Stepwise mutation of an 80-residue minibinder against the designed protein RO2_1

The target was RO2_1, a de novo designed protein, and the binder was a minibinder of 80 residues. The structures and the changes in binding described here are what a computational model predicted; neither was observed in an experiment. Each step changed one or two binder residues in the running best, and the changed design replaced it only if its predicted binding improved.

Target, RO2_1: MGSSHHHHHHSSGLVPRGSHMRLVVLIVSNDKKLIEEARKMAEKANLELITVPGSPEEAIRLAQEIAEKAPGPVKVLVLITGSADPDEKTKAKKAAEEARKWNVRVRTVTSPDEAKRWIKEFSEE
Binder, starting design: MSEEDEEIEVSIYLVFRNKDGEVVLEYSRRGKMTYSELREFLREILRIAKSRDYEYPYIAFSEDEDEEEALEYYEEILEE

Predicted starting complex, target first:
Amino acid sequence: MGSSHHHHHHSSGLVPRGSHMRLVVLIVSNDKKLIEEARKMAEKANLELITVPGSPEEAIRLAQEIAEKAPGPVKVLVLITGSADPDEKTKAKKAAEEARKWNVRVRTVTSPDEAKRWIKEFSEE
Amino acid sequence: MSEEDEEIEVSIYLVFRNKDGEVVLEYSRRGKMTYSELREFLREILRIAKSRDYEYPYIAFSEDEDEEEALEYYEEILEE
Repeated sequence: MGSSHHHHHHSSGLVPRGSHMRLVVLIVSNDKKLIEEARKMAEKANLELITVPGSPEEAIRLAQEIAEKAPGPVKVLVLITGSADPDEKTKAKKAAEEARKWNVRVRTVTSPDEAKRWIKEFSEE
Repeated sequence: MSEEDEEIEVSIYLVFRNKDGEVVLEYSRRGKMTYSELREFLREILRIAKSRDYEYPYIAFSEDEDEEEALEYYEEILEE
């Protein structure tokens, strides 16, 4: 009885010194300059970058899927540029609320400098 | 100590396109990770891209031969 209890605690090779947080950024944009600047910041910060065109809702769902299925601890930041469509904004807000349970954070950005600031802040948390 | 704890230096760049040749997802990662982390993440992102009907093996190759070699490596990982 006691030795299996002690063994279970000392199988802590699984608990580890390597419990570092995996950081993933998704960018929803067609702005090539913003994407390139964000890519440079992400590479400097040693984080994963995914870029997708088009739908913020789909990107947030992808972020949730990545976080939900990740084998270890992960945070995901979704950066969205330019959407004027009210229906798309409403769908994205609902998706973002659901994704919050999965350590997914969503921000709207209007410039490359703003995207870089969010990525830097995200990497330092 | 297992091989899964060993870190390797990676430079990963994947471009996924739809049937019209438009880029629908780009993935990039540079730095160190363990073999286990690399394998699991590549399985995850490639499976997600495939389920969304992206054309992974037909992503247009640039003139950069390193990109083509990286794609071959990642296809080998998927076959495991």

The site on the target centred on a strand, E48 to V52, with the loop residues N46 and L47 before it and P53 after it. This strand offered backbone for pairing and two hydrophobic side chains, I50 and V52. On one side lay helix residues L62, E65, I66 and K69, running into a loop of A70, P71 and G72. R22 and H20 lay nearby, as did the helix residues R39 and E43. The site therefore mixed greasy patches with charges of both signs. The model could not place the starting binder on it with confidence.

Step 1 was F41M, in the binder's first helix. With the starting pose so uncertain, no dependable contact could be assigned to F41. If F41M was applied to the binder, binding was predicted to go up, and the mutation was carried forward. M41 now lay against the target's E48. A flexible, unbranched side chain may have fitted better here than a rigid aromatic ring, though one contact is thin evidence.

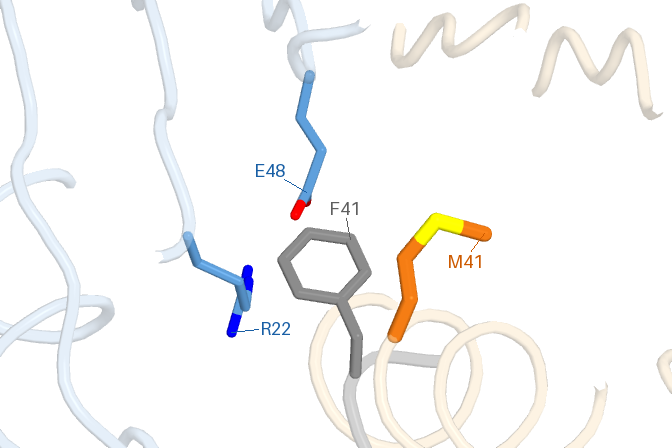
Close-up of F41M, with the old side chain in gray, the new one in orange and the target's R22 and E48 in blue. The close-ups each come from a single predicted structure, whose polar contacts are dashed; a bond that most other predictions lack is treated as absent in the text.

Step 2 was E44N, one helical turn further along. In the running best, E44 formed a salt bridge with the target's R22. Predicted binding verdict, E44N in the binder: improved, by a wide margin, and N44 was kept. N44 hydrogen-bonded to R22 and to the backbone of I66, and nestled against R22, A70 and P71. Nearby, E40 gained contact with P71 and M41 with R22, while I48 lost L62. A small, neutral amide probably suited this mix of polar groups and loop surface better than a full negative charge.

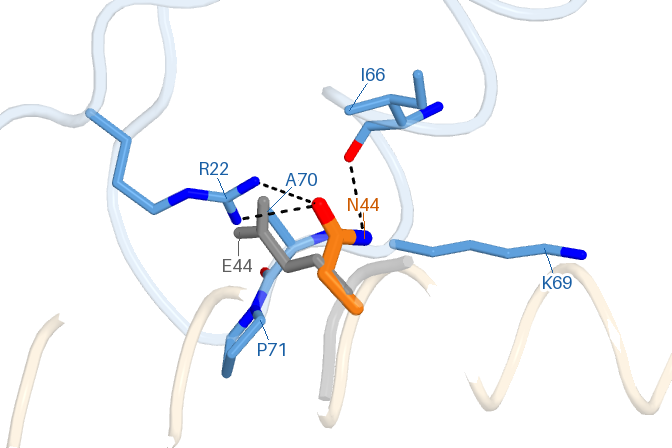
Close-up of E44N, the old binder laid onto the new pose, with the target's R22, I66, K69, A70 and P71.

Step 3 combined M1L, at the binder's loose start, with R29E, in its second strand. M1 only brushed the target's H8. R29 hydrogen-bonded to N46, lay against N46 and E48, and formed a salt bridge with E48. Adding M1L and R29E to the binder was predicted to make binding much weaker, so the running best stood. The confident pose was lost, and with it every dependable contact. R29E put a negative charge where a positive one had faced E48, which is the likelier cause, although M1L was not tested alone.

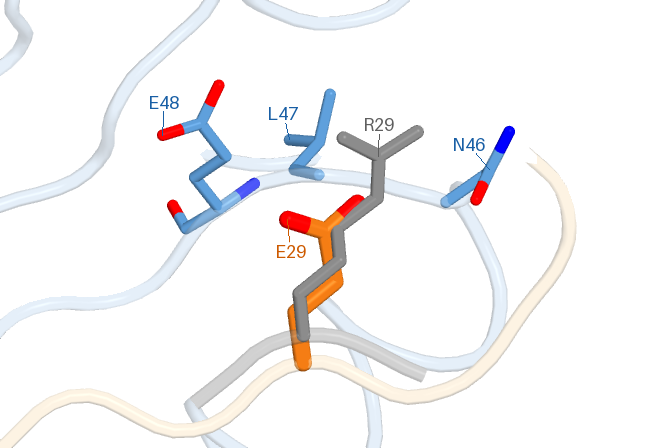
Close-up of R29E, the variant laid onto the earlier design's pose, with the target's N46, L47 and E48.

Step 4 was Y35W, near the start of the first helix. Y35 held no lasting contact with the target. If Y35W was applied to the binder, binding was predicted to stay flat, and the running best was unchanged. W35 made no lasting contact either, so exchanging one aromatic residue for another here had little to act on.

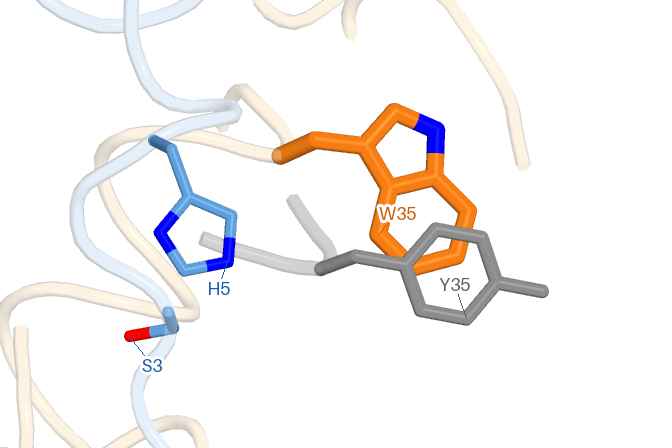
Close-up of Y35W, with the target's S3 and H5.

Step 5 paired Y27R, in the second strand, with K32R, in the third. Y27 hydrogen-bonded to the target's E48 and covered E48 and I50; K32 made only slight contact with N46. Predicted binding verdict, Y27R with K32R in the binder: much worsened, and neither was kept. The pose was no longer confident. Y27R replaced an aromatic ring lying partly on hydrophobic I50 with a charged chain, a plausible cause, but this step alone could not separate the two mutations.

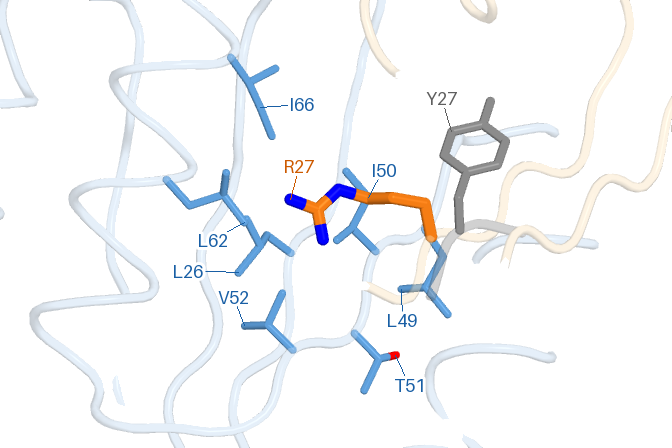
Close-up of Y27R, the variant laid onto the earlier design's pose, with the target's L26, L49, I50, T51, V52, L62 and I66.

Step 6 paired R29K with K32R. R29 still had its hydrogen bond to N46 and its salt bridge with E48, and K32 its slight touch on N46. Adding R29K and K32R to the binder was predicted to make binding tighter, and both were carried forward. K29 hydrogen-bonded to the side chain and backbone of N46 and stayed against N46 and E48, though the salt bridge was no longer seen. The backbone of R32 now hydrogen-bonded to N46. Both positions stayed positive beside an acidic residue, but the gain cannot be assigned to either mutation. The result also suggests that K32R was not what harmed step 5.

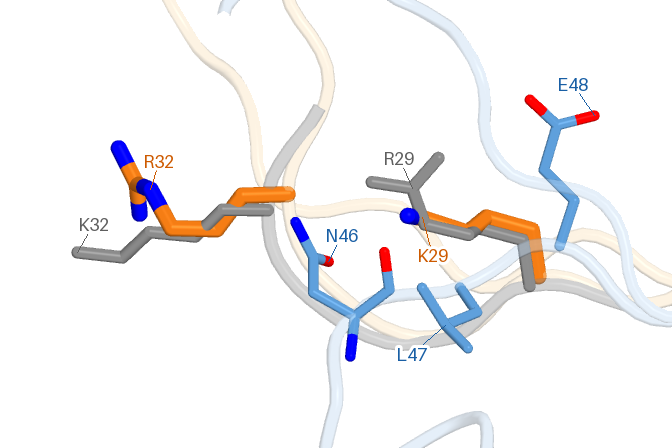
Close-up of R29K and K32R, with the target's N46, L47 and E48.

Step 7 was E37L, in the first helix. E37 lightly touched the target's H20 and R22. If E37L was applied to the binder, binding was predicted to stay flat, and E37 was retained. L37 rested on S19 and H20 instead, while R43 lost its contact with P71. One modest contact may simply have offset the other.

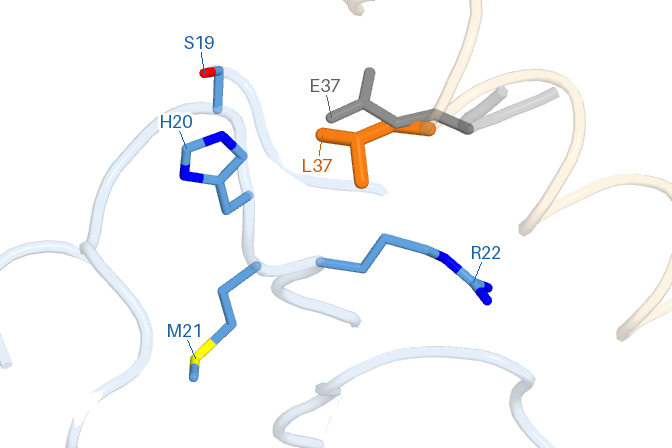
Close-up of E37L, with the target's S19, H20, M21 and R22.

Step 8 combined E26D, in the second strand, with I48M, in the first helix. E26 paired backbone to backbone with the target's T51, and I48 sat against E65 and I66. Predicted binding verdict, E26D with I48M in the binder: worsened, so the running best stood. D26 kept its backbone pairing. M48 touched L62 and E65 but no longer I66, and L25 lost V52, while E37 gained H20. The lost hydrophobic contacts may account for the drop, though the two mutations were not separated.

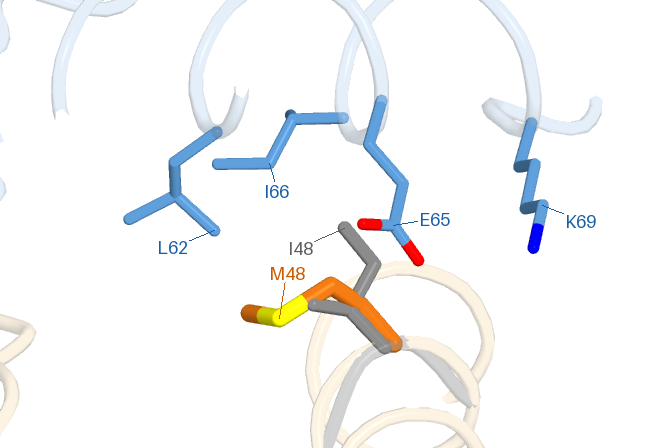
Close-up of I48M, with the target's L62, E65, I66 and K69.

Step 9 was R52E, towards the far end of the first helix. R52 lay on the target's L62 and formed a salt bridge with E65. Adding R52E to the binder was predicted to make binding much weaker, and it was not kept. E52 sat close to E65 with the same negative charge, so an attraction had probably become a repulsion.

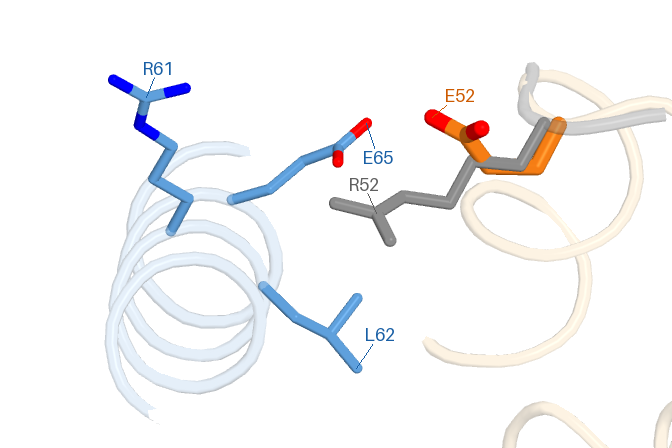
Close-up of R52E, with the target's R61, L62 and E65.

Step 10 was R43Q, next to N44 in the first helix. R43 leaned on the target's P71. If R43Q was applied to the binder, binding was predicted to stay flat, and the running best was unchanged. Q43 only grazed P71, while E37 gained a contact with R22. P71 carries no charge for an arginine to pair with, which may be why losing the charge cost little.

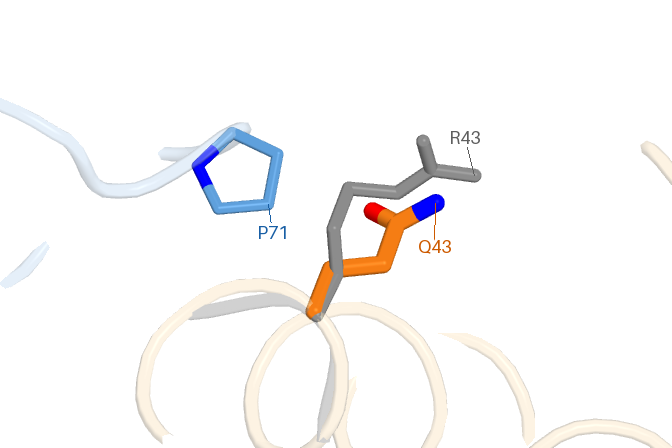
Close-up of R43Q, with the target's P71.

Step 11 paired Y27N with I48W. Y27 still bonded to the target's E48 and covered I50, and I48 still sat against E65 and I66. Predicted binding verdict, Y27N with I48W in the binder: much worsened, and neither was kept. No confident placement remained. Asparagine offers far less surface than tyrosine, and tryptophan is much bulkier than isoleucine; either change could have done the damage.

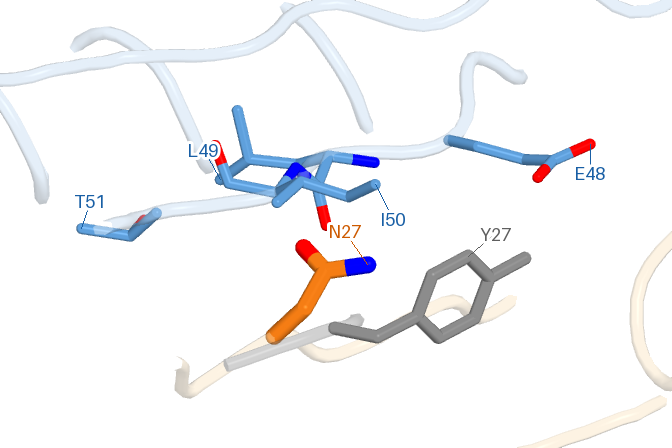
Close-up of Y27N, the variant laid onto the earlier design's pose, with the target's E48, L49, I50 and T51.

Step 12 was L25K, in the second strand. L25 covered the target's I50 and V52. Adding L25K to the binder was predicted to make binding much weaker, so L25 stayed. The model lost its confident pose. This lone mutation set a charged side chain against two hydrophobic ones, a likely reason for the loss.

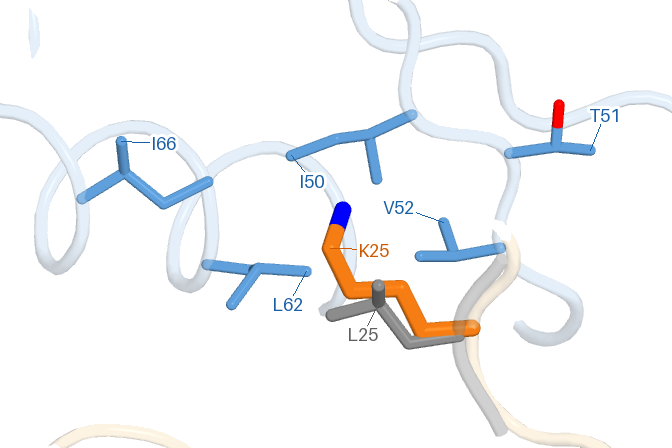
Close-up of L25K, the variant laid onto the earlier design's pose, with the target's I50, T51, V52, L62 and I66.

Step 13 was K29S. K29 hydrogen-bonded to the side chain and backbone of the target's N46 and lay against N46 and E48. If K29S was applied to the binder, binding was predicted to go down, and K29 was kept. S29 made only faint contact with L47 and E48. E37 gained a hydrogen bond to H20 and M41 reached E48, while R43 lost P71. Serine is short and uncharged, so it probably could not replace what lysine did at N46 and E48.

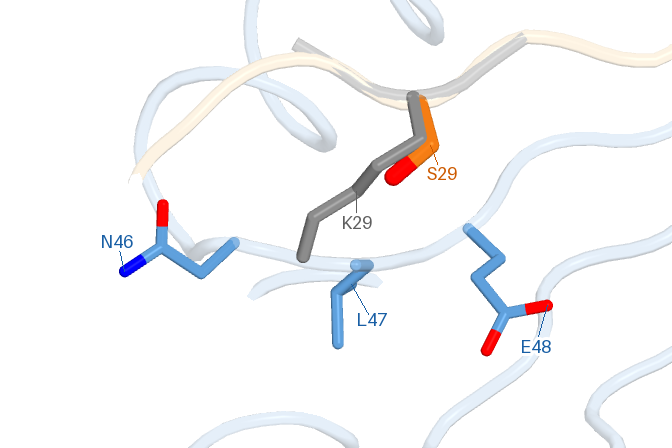
Close-up of K29S, with the target's N46, L47 and E48.

Step 14 combined V23M, in the loop before the second strand, with S28I, within that strand. V23 lightly touched the target's P53, and S28 paired backbone to backbone with L49. Predicted binding verdict, V23M with S28I in the binder: much worsened, and the running best stood. The pose was no longer confident. Both mutations added bulk close to the paired strands, which may have disturbed them, but the step does not show which one mattered.

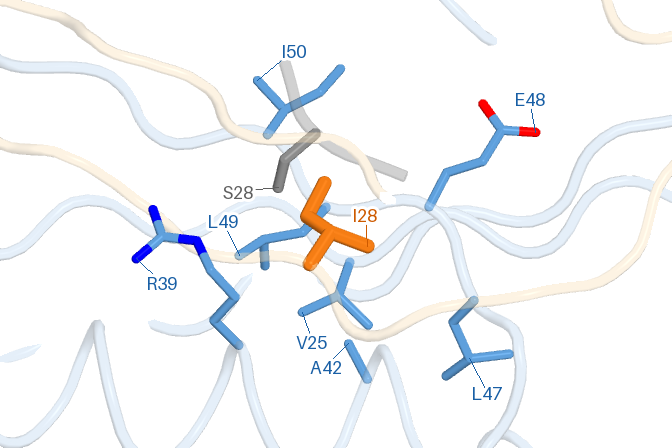
Close-up of S28I, the variant laid onto the earlier design's pose, with the target's V25, R39, A42, L47, E48, L49 and I50.

Step 15 was V23F. V23 had the same light touch on the target's P53. Adding V23F to the binder was predicted to make binding much weaker, and V23 was retained. F23 pressed more fully on P53, and E26 gained a salt bridge with R39. However, K29 lost its contact with N46, M41 its contact with R22, and N44 its hydrogen bond to R22. The larger ring may have improved its own contact at the expense of the rest of the interface.

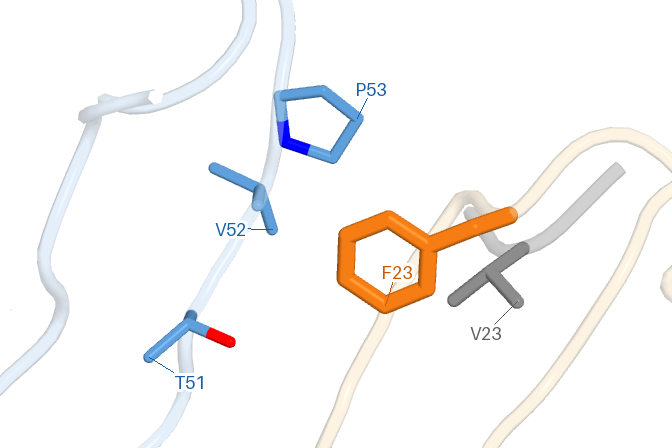
Close-up of V23F, with the target's T51, V52 and P53.

Step 16 was S51A, beside R52 in the first helix. S51 slightly touched the target's E65 and K69. If S51A was applied to the binder, binding was predicted to stay flat, and S51 was kept. A51 made no lasting contact, and R43 lost P71. The serine had contributed little contact to lose.

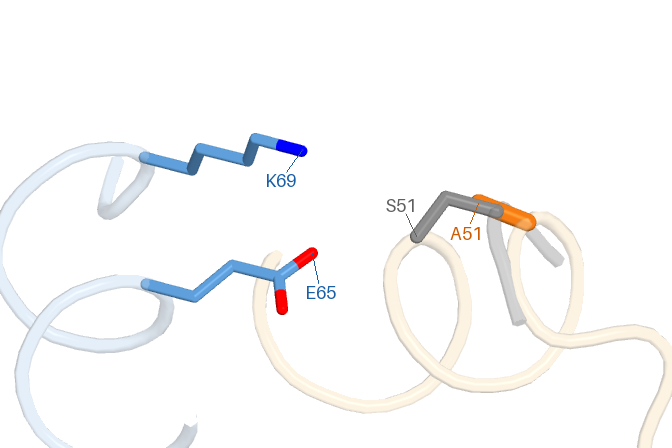
Close-up of S51A, with the target's E65 and K69.

Step 17 was R30H, in the second strand. R30 lay against the target's E43. Predicted binding verdict, R30H in the binder: steady, and the running best was unchanged. H30 lay against E43 as well, so the preserved contact probably explains the small effect.

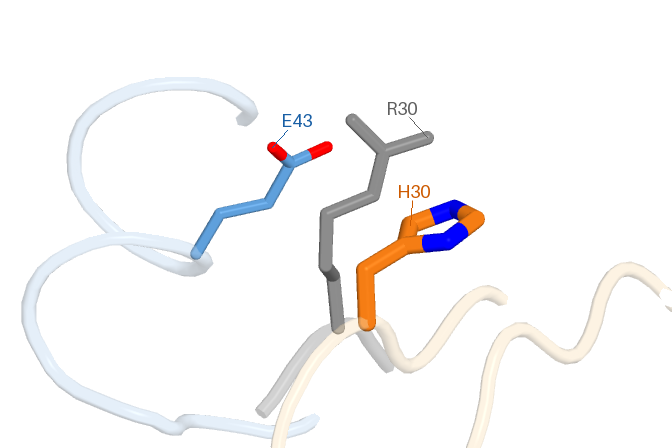
Close-up of R30H, the old binder laid onto the new pose, with the target's E43.

Step 18 was I48Q. I48 sat against the target's E65 and I66. Adding I48Q to the binder was predicted to make binding much weaker, and I48 stayed. Q48 touched L62 instead. E7 and E37 gained contacts with H20 and R22, and M33 with E48, but L25 lost V52, K29 lost N46 and R43 lost P71. A polar amide was probably a poor replacement for a hydrophobic side chain beside I66.

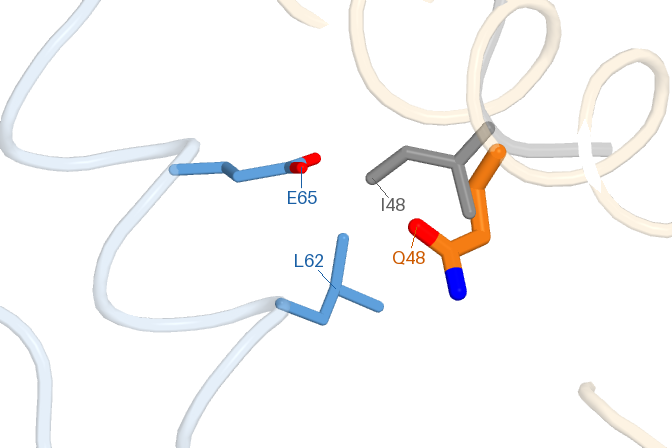
Close-up of I48Q, the old binder laid onto the new pose, with the target's L62 and E65.

Step 19 was E40L, in the first helix. E40 rested on the target's P71. If E40L was applied to the binder, binding was predicted to stay flat, and E40 was kept. L40 rested on P71 too, so the contact appears not to have depended on charge.

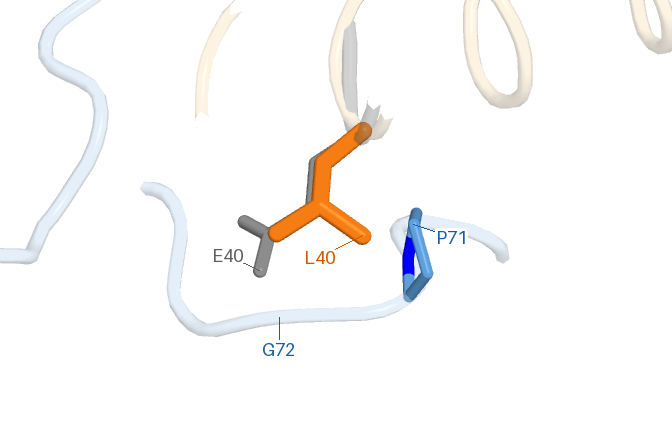
Close-up of E40L, with the target's P71 and G72.

The overall best was therefore the design reached at step 6, carrying F41M, E44N, R29K and K32R. Its predicted binding was far better than that of the starting design, and its pose was confident.

Binder, final design: MSEEDEEIEVSIYLVFRNKDGEVVLEYSKRGRMTYSELREMLRNILRIAKSRDYEYPYIAFSEDEDEEEALEYYEEILEE

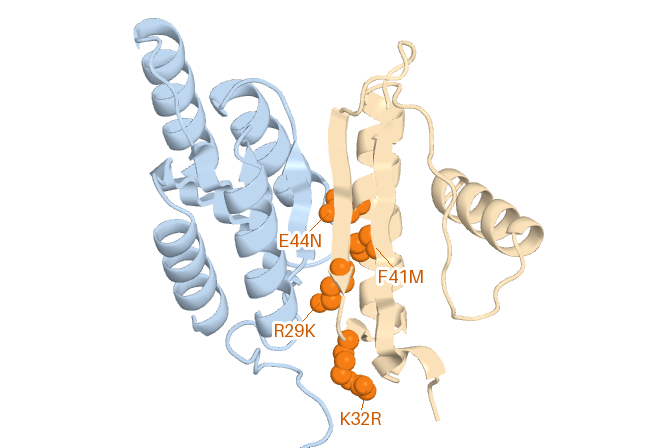
The whole final complex, target in pale blue and binder in pale orange, with the side chains that differ from the start shown as orange spheres.

Taken together, the predictions favor a binder that pairs its second strand with the target's E48 to V52 and lays its first helix across L62, E65, I66 and the loop at A70 and P71. In the strand, position 25 needs a hydrophobic side chain over I50 and V52, and lysine there was strongly disfavored. Position 27 appears to need tyrosine over E48 and I50, although both of its replacements were tried alongside another mutation. Position 29 favors a long, positive side chain near N46 and E48: serine was worse, and glutamate, tested with M1L, much worse. Position 23 is best left small, since phenylalanine alone was costly despite touching P53 more fully.

In the helix, asparagine at 44 serves R22, the I66 backbone and the loop together, and methionine at 41 was preferred to phenylalanine. Position 48 favors isoleucine; glutamine alone was much worse, and methionine and tryptophan also fell short, each in company with another change. Position 52 needs a positive charge facing E65, and a negative one should be avoided. Positions 30, 35, 37, 40, 43 and 51 tolerated the single changes tried, so they offer freedom but no demonstrated gain.